Mutations in a nanobody modelled against a Microbacteriaceae response regulator

The target was a response regulator transcription factor from Microbacteriaceae, possibly a single domain of that protein. The site was largely helical, with a few loop residues, and rich in charged side chains.

Target sequence: LIATAAPHLGGRQTDDAERALADLTAREREIFQLIGQGRTNGEIAAALHLSDSTVKAHVGRVLSKLELRNRVDAVIRAYELGVVGH

Starting nanobody (VHH) sequence: QVQLVESGGGLVQAGGSLRLSCAASGFTSNIIAVRWYRQAPGKEREWVAAINSDDGRTYYADSVKGRFTISRDNAKNTVYLQMNSLKPEDTAVYYCNVKKLISEDYPASYWGQGTQVTVSA

In silico complex, binder last:
Amino acid sequence: LIATAAPHLGGRQTDDAERALADLTAREREIFQLIGQGRTNGEIAAALHLSDSTVKAHVGRVLSKLELRNRVDAVIRAYELGVVGH
Amino acid sequence: QVQLVESGGGLVQAGGSLRLSCAASGFTSNIIAVRWYRQAPGKEREWVAAINSDDGRTYYADSVKGRFTISRDNAKNTVYLQMNSLKPEDTAVYYCNVKKLISEDYPASYWGQGTQVTVSA
């Protein structure tokens, strides 16, 4: 899902991005990207053809794996790590 | 009850290679990732590489990309770190780390004892 190597981070990817993504499954990476784009759980469910409860569980796992307190922090982190808009 | 044992460290000349092993026992479900870290004297422990337990995708710190390769042998519950083109700057104690999800939303980390890698000029 993450396109290779477009250097929106000033010409390099950071170790922080690599380390964070290493903890996520492929589906969790998709959901993390959509969170960063500002999608609601309902919008994510529709886009990925999942139930709302399944999306909520995935969002919870993304938050716990990345040690984020809430969805707002996840949006910010997705932006900081450069996963939004790829 | 996860137990991790690193091996394969030693003394090697710059430009040389070593392969580290991390043998795990007591594995249960919910393993998120297996990782390598290293710590040089007087420095903070730094992340080196990881392999995702779900799909086996590999990730590397910039300082080791192209020189180190992490891999997994599921049949032996062993993760390897192949280290090529070693530099004196790679001298450190290398630690294996397993990240696991305990109860639905609570991650925890488990560490091995470490194995010394010394790269002489």

Residues were numbered sequentially along each chain rather than by an antibody scheme, and all mutations were in the nanobody. The site comprised two stretches of the target, Gly11 to Arg29 and Arg61 to Glu67. Binding was never measured, and every structure and outcome below was predicted. Each variant was compared with the parent sequence, the best design up to that point.

1. Tyr59 to His, in CDR2, ranked far worse, with no reliable pose. The tyrosine had rested against target Glu18, Leu21 and Ala22 and hydrogen-bonded to target Arg29. The smaller, more polar histidine probably covered this patch poorly.

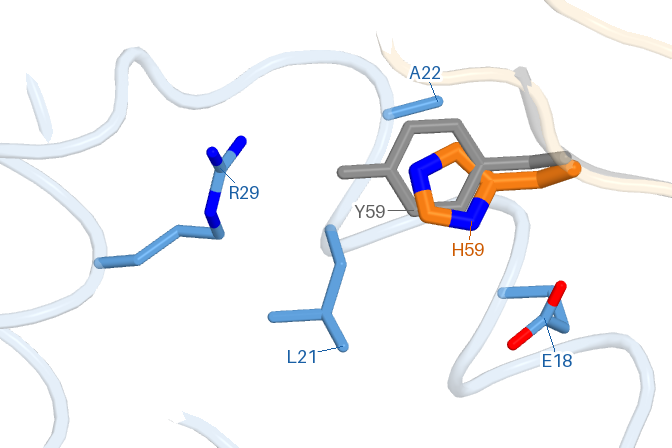
Tyr59 to His, overlaid on the parent pose near target Glu18, Leu21, Ala22 and Arg29, with the old side chain gray, the new one orange and target residues blue. Each close-up shows one of several predicted models, with close polar atoms joined by dashes; some don't hold up in repeat predictions, and the text doesn't count them.

2. Arg35 to Ala in CDR1, with Leu101 to Tyr in CDR3, was strongly disfavored, and placement became uncertain. Alanine could not maintain the salt bridge from Arg35 to target Asp23, a plausible cause. However, Leu101, which had only grazed target Arg61 and Ser64, was enlarged at the same time.

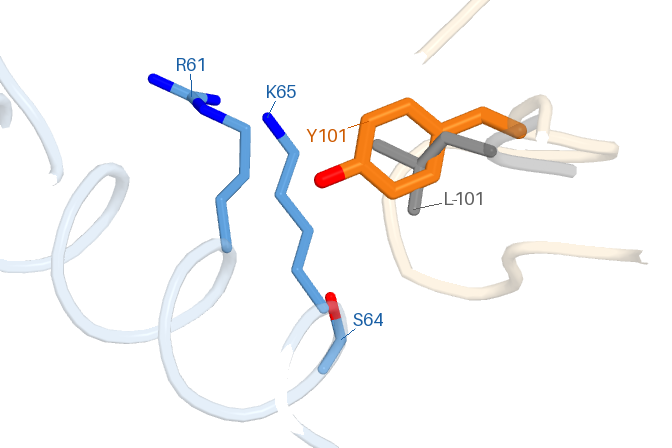
Leu101 to Tyr, overlaid on the parent pose near target Arg61, Ser64 and Lys65.

3. Asp54 to Leu, in CDR2, brought a large predicted loss and no dependable complex. The aspartate had lain against target Thr25. That contact alone did not explain the size of the effect, although a hydrophobic side chain may have suited this polar loop badly.

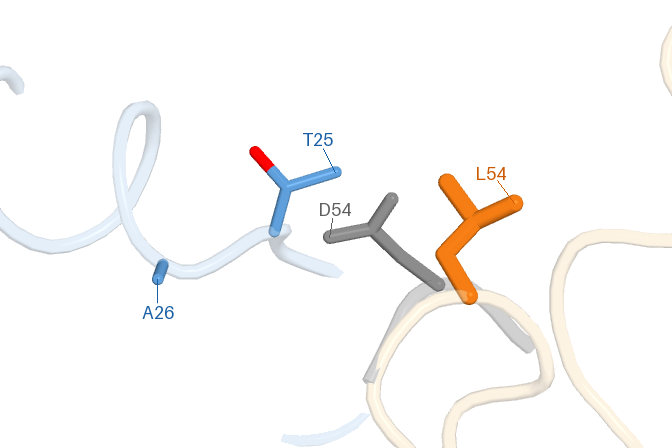
Asp54 to Leu, overlaid on the parent pose near target Thr25 and Ala26.

4. Ile32 to Phe in CDR1, with Asp55 to Asn in CDR2, underperformed severely in silico and left the pose unresolved. Ile32 had fitted against target Asp23 and Lys65, where a ring might be too bulky. Asparagine also removed the charge with which Asp55 had paired with target Arg29. Either could have been responsible.

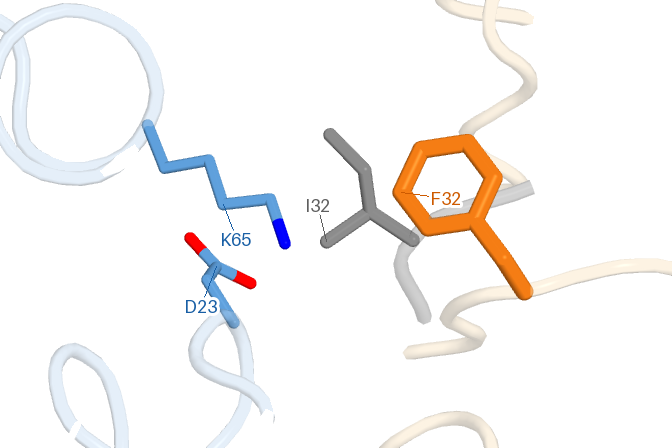
Ile32 to Phe, overlaid on the parent pose near target Asp23 and Lys65.

5. Arg57 to Asp in CDR2, with Pro107 to Thr in CDR3, ranked better and became the parent sequence. Arg57 had placed a positive charge beside target Arg29, whereas aspartate formed a salt bridge with it. Pro107 had merely brushed target Ser64, whereas threonine hydrogen-bonded to target Glu67. Both changes made chemical sense, but their contributions were not separated.

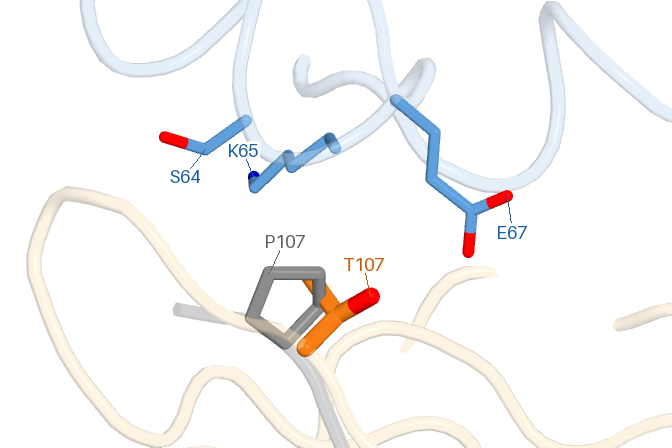
Pro107 to Thr near target Ser64, Lys65 and Glu67.

6. Tyr59 to Gln, with Glu104 to Phe in CDR3, ranked far worse and yielded no trustworthy pose. Glutamine removed the ring lying on target Glu18, Leu21 and Ala22. Glu104 had hydrogen-bonded to target Ser64 through its backbone, which phenylalanine could also supply, making position 59 the likelier cause.

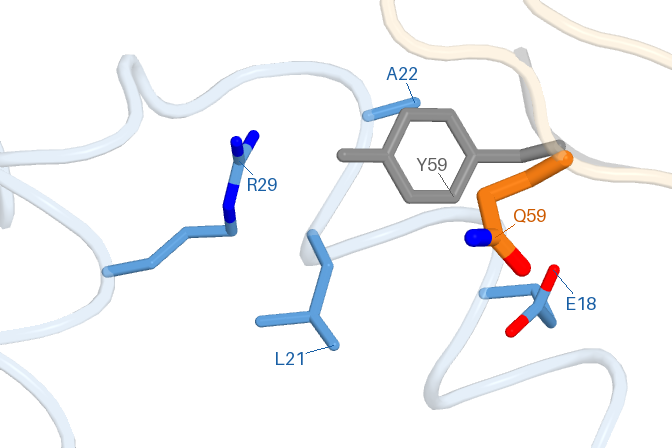
Tyr59 to Gln, overlaid on the parent pose near target Glu18, Leu21, Ala22 and Arg29.

7. Tyr59 to Ile was heavily disfavored by the calculation, which could not place the nanobody with confidence. Hydrophobicity alone appeared insufficient, since branched isoleucine offered neither the tyrosine's broad, flat face nor its hydrogen bond to target Arg29.

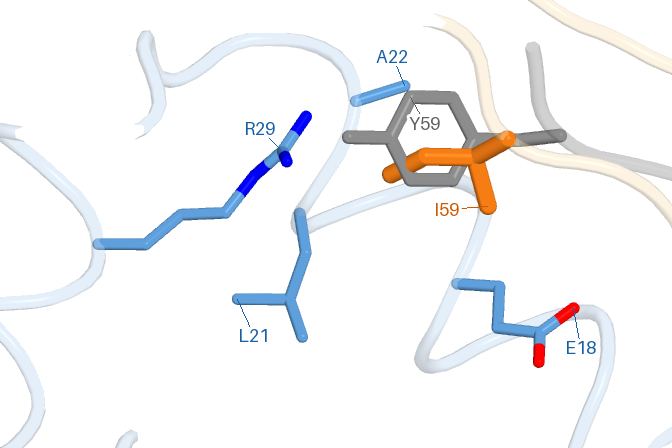
Tyr59 to Ile near target Glu18, Leu21, Ala22 and Arg29.

8. Ile32 to Glu, with Ala50 to Ile in CDR2, produced a large predicted loss, without a settled pose. Glutamate would have brought a negative charge close to target Asp23. Ala50 had been in marginal contact with target Ala22, where isoleucine may have lacked room.

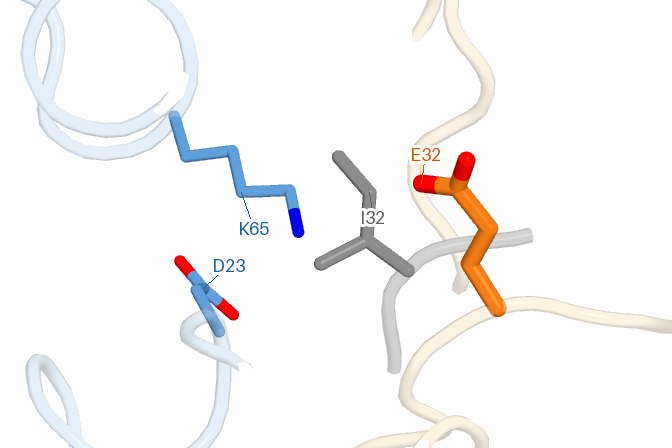
Ile32 to Glu, overlaid on the parent pose near target Asp23 and Lys65.

9. Tyr59 to Phe outperformed the parent sequence in silico and replaced it. The ring still covered target Glu18, Leu21 and Ala22, and now lay against Arg29 instead of hydrogen-bonding to it. Given the His, Gln and Ile results, a six-membered aromatic ring seemed to matter more than the hydroxyl. Elsewhere, nanobody Asn52 gained a hydrogen bond to the target Asp23 backbone, Asp54 a salt bridge to target Lys65, and Asp55 contact with target Thr25. Salt bridges from Asp55 to target Arg29 and from Lys99 to target Glu67 were lost.

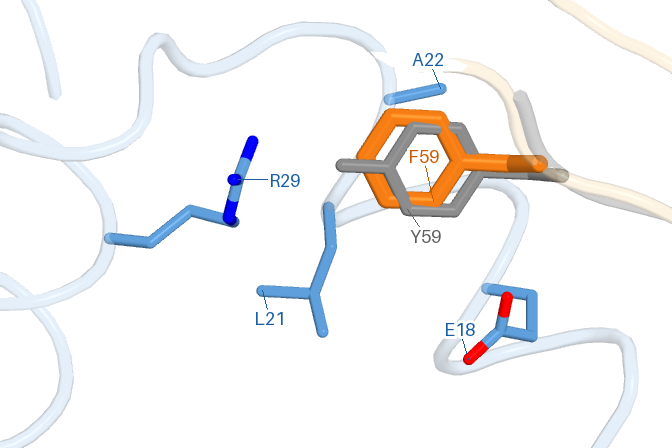
Tyr59 to Phe near target Glu18, Leu21, Ala22 and Arg29.

10. Ile32 to Thr, with Arg35 to Lys, gave a predicted gain, and both were carried forward. Threonine kept the packing against target Asp23 and Lys65, and its hydroxyl allowed a hydrogen bond to Asp23. Lysine preserved the salt bridge to Asp23 and added a hydrogen bond to the target Arg19 backbone. Nanobody Ala33 and Tyr37 came to rest on target Ala22 and Arg19, respectively. Lys99 regained its bridge to target Glu67, while Asn52 lost its bond to the Asp23 backbone.

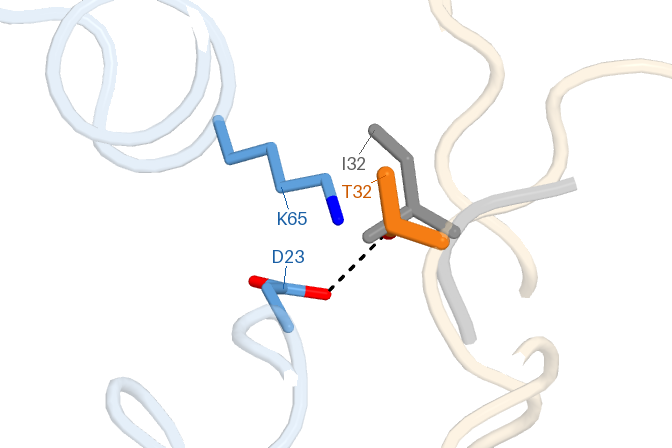
Ile32 to Thr near target Asp23 and Lys65.

11. Thr32 to Ile, with Asp105 to Ile in CDR3, ranked about level with the parent sequence, which was retained. Ile32 packed as threonine had but lacked the hydrogen bond to target Asp23, and the Ala33 contact and the Lys99 bridge to target Glu67 disappeared. Asp105 had had no stable partner, and Ile105 only skimmed target Ser64. The lost interactions thus seemed dispensable here, unless Ile105 compensated.

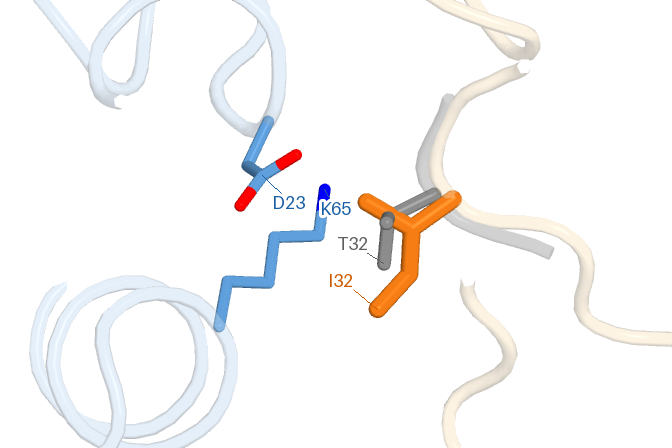
Thr32 to Ile near target Asp23 and Lys65.

12. Thr32 to Leu, with Asp55 to Arg, ranked worse. Leucine kept the packing on target Asp23 and Lys65 without the hydrogen bond. Asp55 had touched target Thr25 and hydrogen-bonded to the Ala26 backbone, whereas arginine scarcely reached Ala26. Since losing the threonine bond had been tolerated in variant 11, Arg55 was the more likely, though unproven, cause.

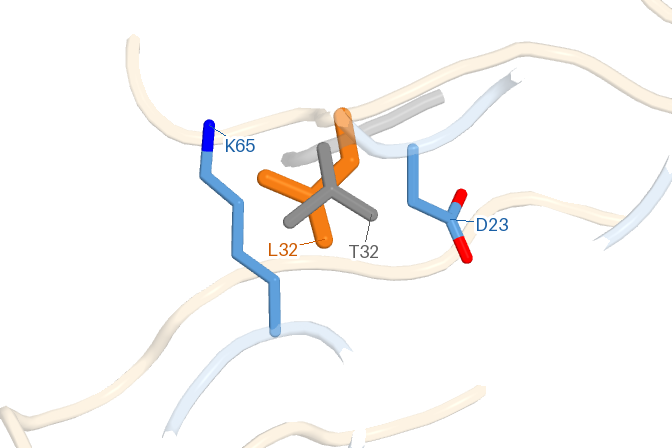
Thr32 to Leu near target Asp23 and Lys65.

13. Asn52 to Met in CDR2, with Glu104 to Thr, was strongly disfavored, and no convincing complex emerged. Asn52 had hydrogen-bonded to the backbone of target Ala22 and Leu24, a role methionine could hardly fill. This probably outweighed the change at Glu104, whose bond to target Ser64 used its own backbone.

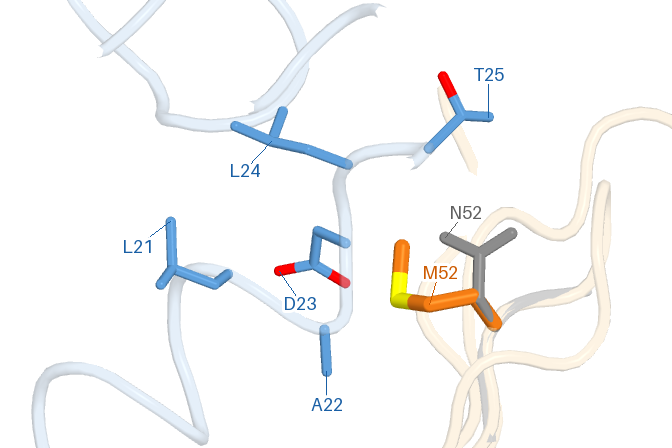
Asn52 to Met, overlaid on the parent pose near target Ala22, Asp23 and Leu24.

14. Glu104 to Phe left the ranking essentially unchanged and was not adopted. The backbone hydrogen bond to target Ser64 persisted, suggesting that the side chain mattered little. This also pointed to Gln59 as the problem in variant 6, although the parent sequence had since changed.

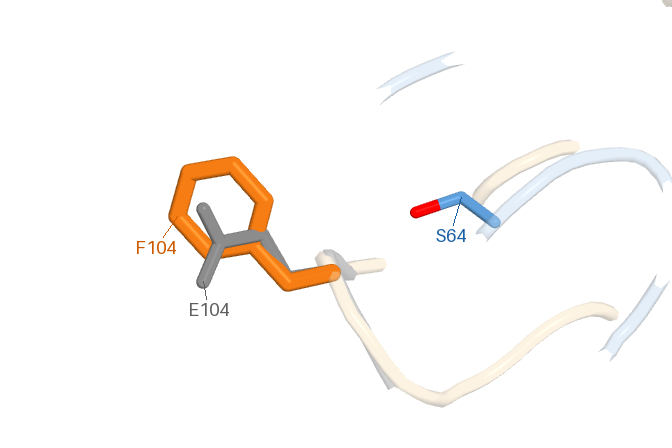
Glu104 to Phe near target Ser64.

15. Ala50 to Val, with Leu101 to Phe, underperformed by a wide margin in silico, leaving the pose in doubt. Ala50 had lightly touched target Ala22, and Leu101 had leaned on target Lys65. Crowding was plausible at either site, as in variants 2 and 8, but neither position was mutated alone.

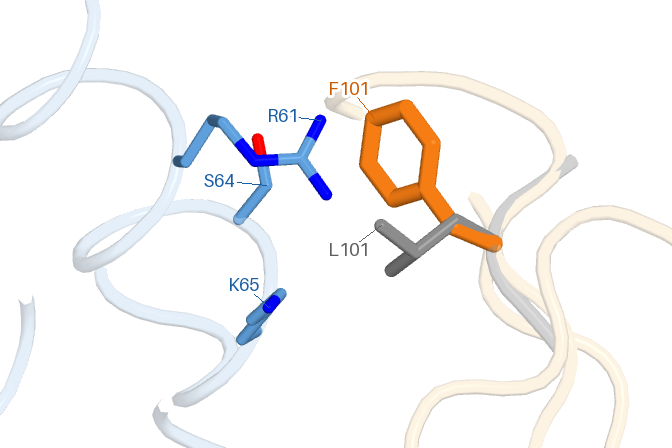
Leu101 to Phe, overlaid on the parent pose near target Arg61, Ser64 and Lys65.

16. Thr32 to Ile, with Phe59 to Tyr, ranked far worse and gave no reliable pose. The pair removed the threonine hydroxyl bonded to target Asp23 and restored one to the ring lying against target Arg29. Both residues had been accommodated in earlier designs, so the contacts did not explain so large a loss.

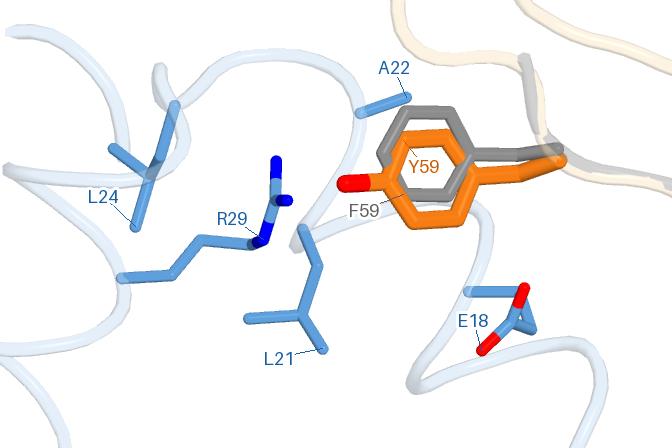
Phe59 to Tyr, overlaid on the parent pose near target Glu18, Leu21, Ala22 and Arg29.

Variant 10 was the best design overall. It ranked far better than the start, had a confidently predicted interface, and carried Thr32, Lys35, Asp57, Phe59 and Thr107.

Final sequence: QVQLVESGGGLVQAGGSLRLSCAASGFTSNITAVKWYRQAPGKEREWVAAINSDDGDTFYADSVKGRFTISRDNAKNTVYLQMNSLKPEDTAVYYCNVKKLISEDYTASYWGQGTQVTVSA

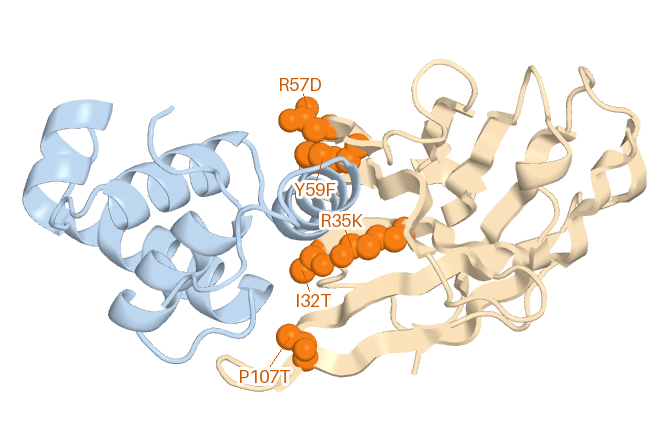
The final complex, with the target pale blue, the nanobody pale orange and side chains differing from the start as orange spheres.

The predictions favored an aromatic ring at nanobody position 59, preferably Phe, over target Glu18, Leu21, Ala22 and Arg29, with framework Trp47 and Tyr37 covering target Arg19. Around target Asp23 they favored positive charges at positions 35 and 99 and a compact, β-branched residue at 32. In CDR2 they favored short polar side chains: Asn52 for the target backbone, Asp54 and Asp55 beside target Thr25, and Asp57 opposite target Arg29. Thr107 supplied a hydrogen bond to target Glu67, while positions 104 and 105 appeared more permissive.

The clearest substitutions to avoid were His or Ile at 59 and Leu at 54. Evidence from paired mutations also argued, less firmly, against Gln at 59, Ala at 35, Met at 52, Asn or Arg at 55, Phe or Glu at 32, and larger side chains at 50 and 101.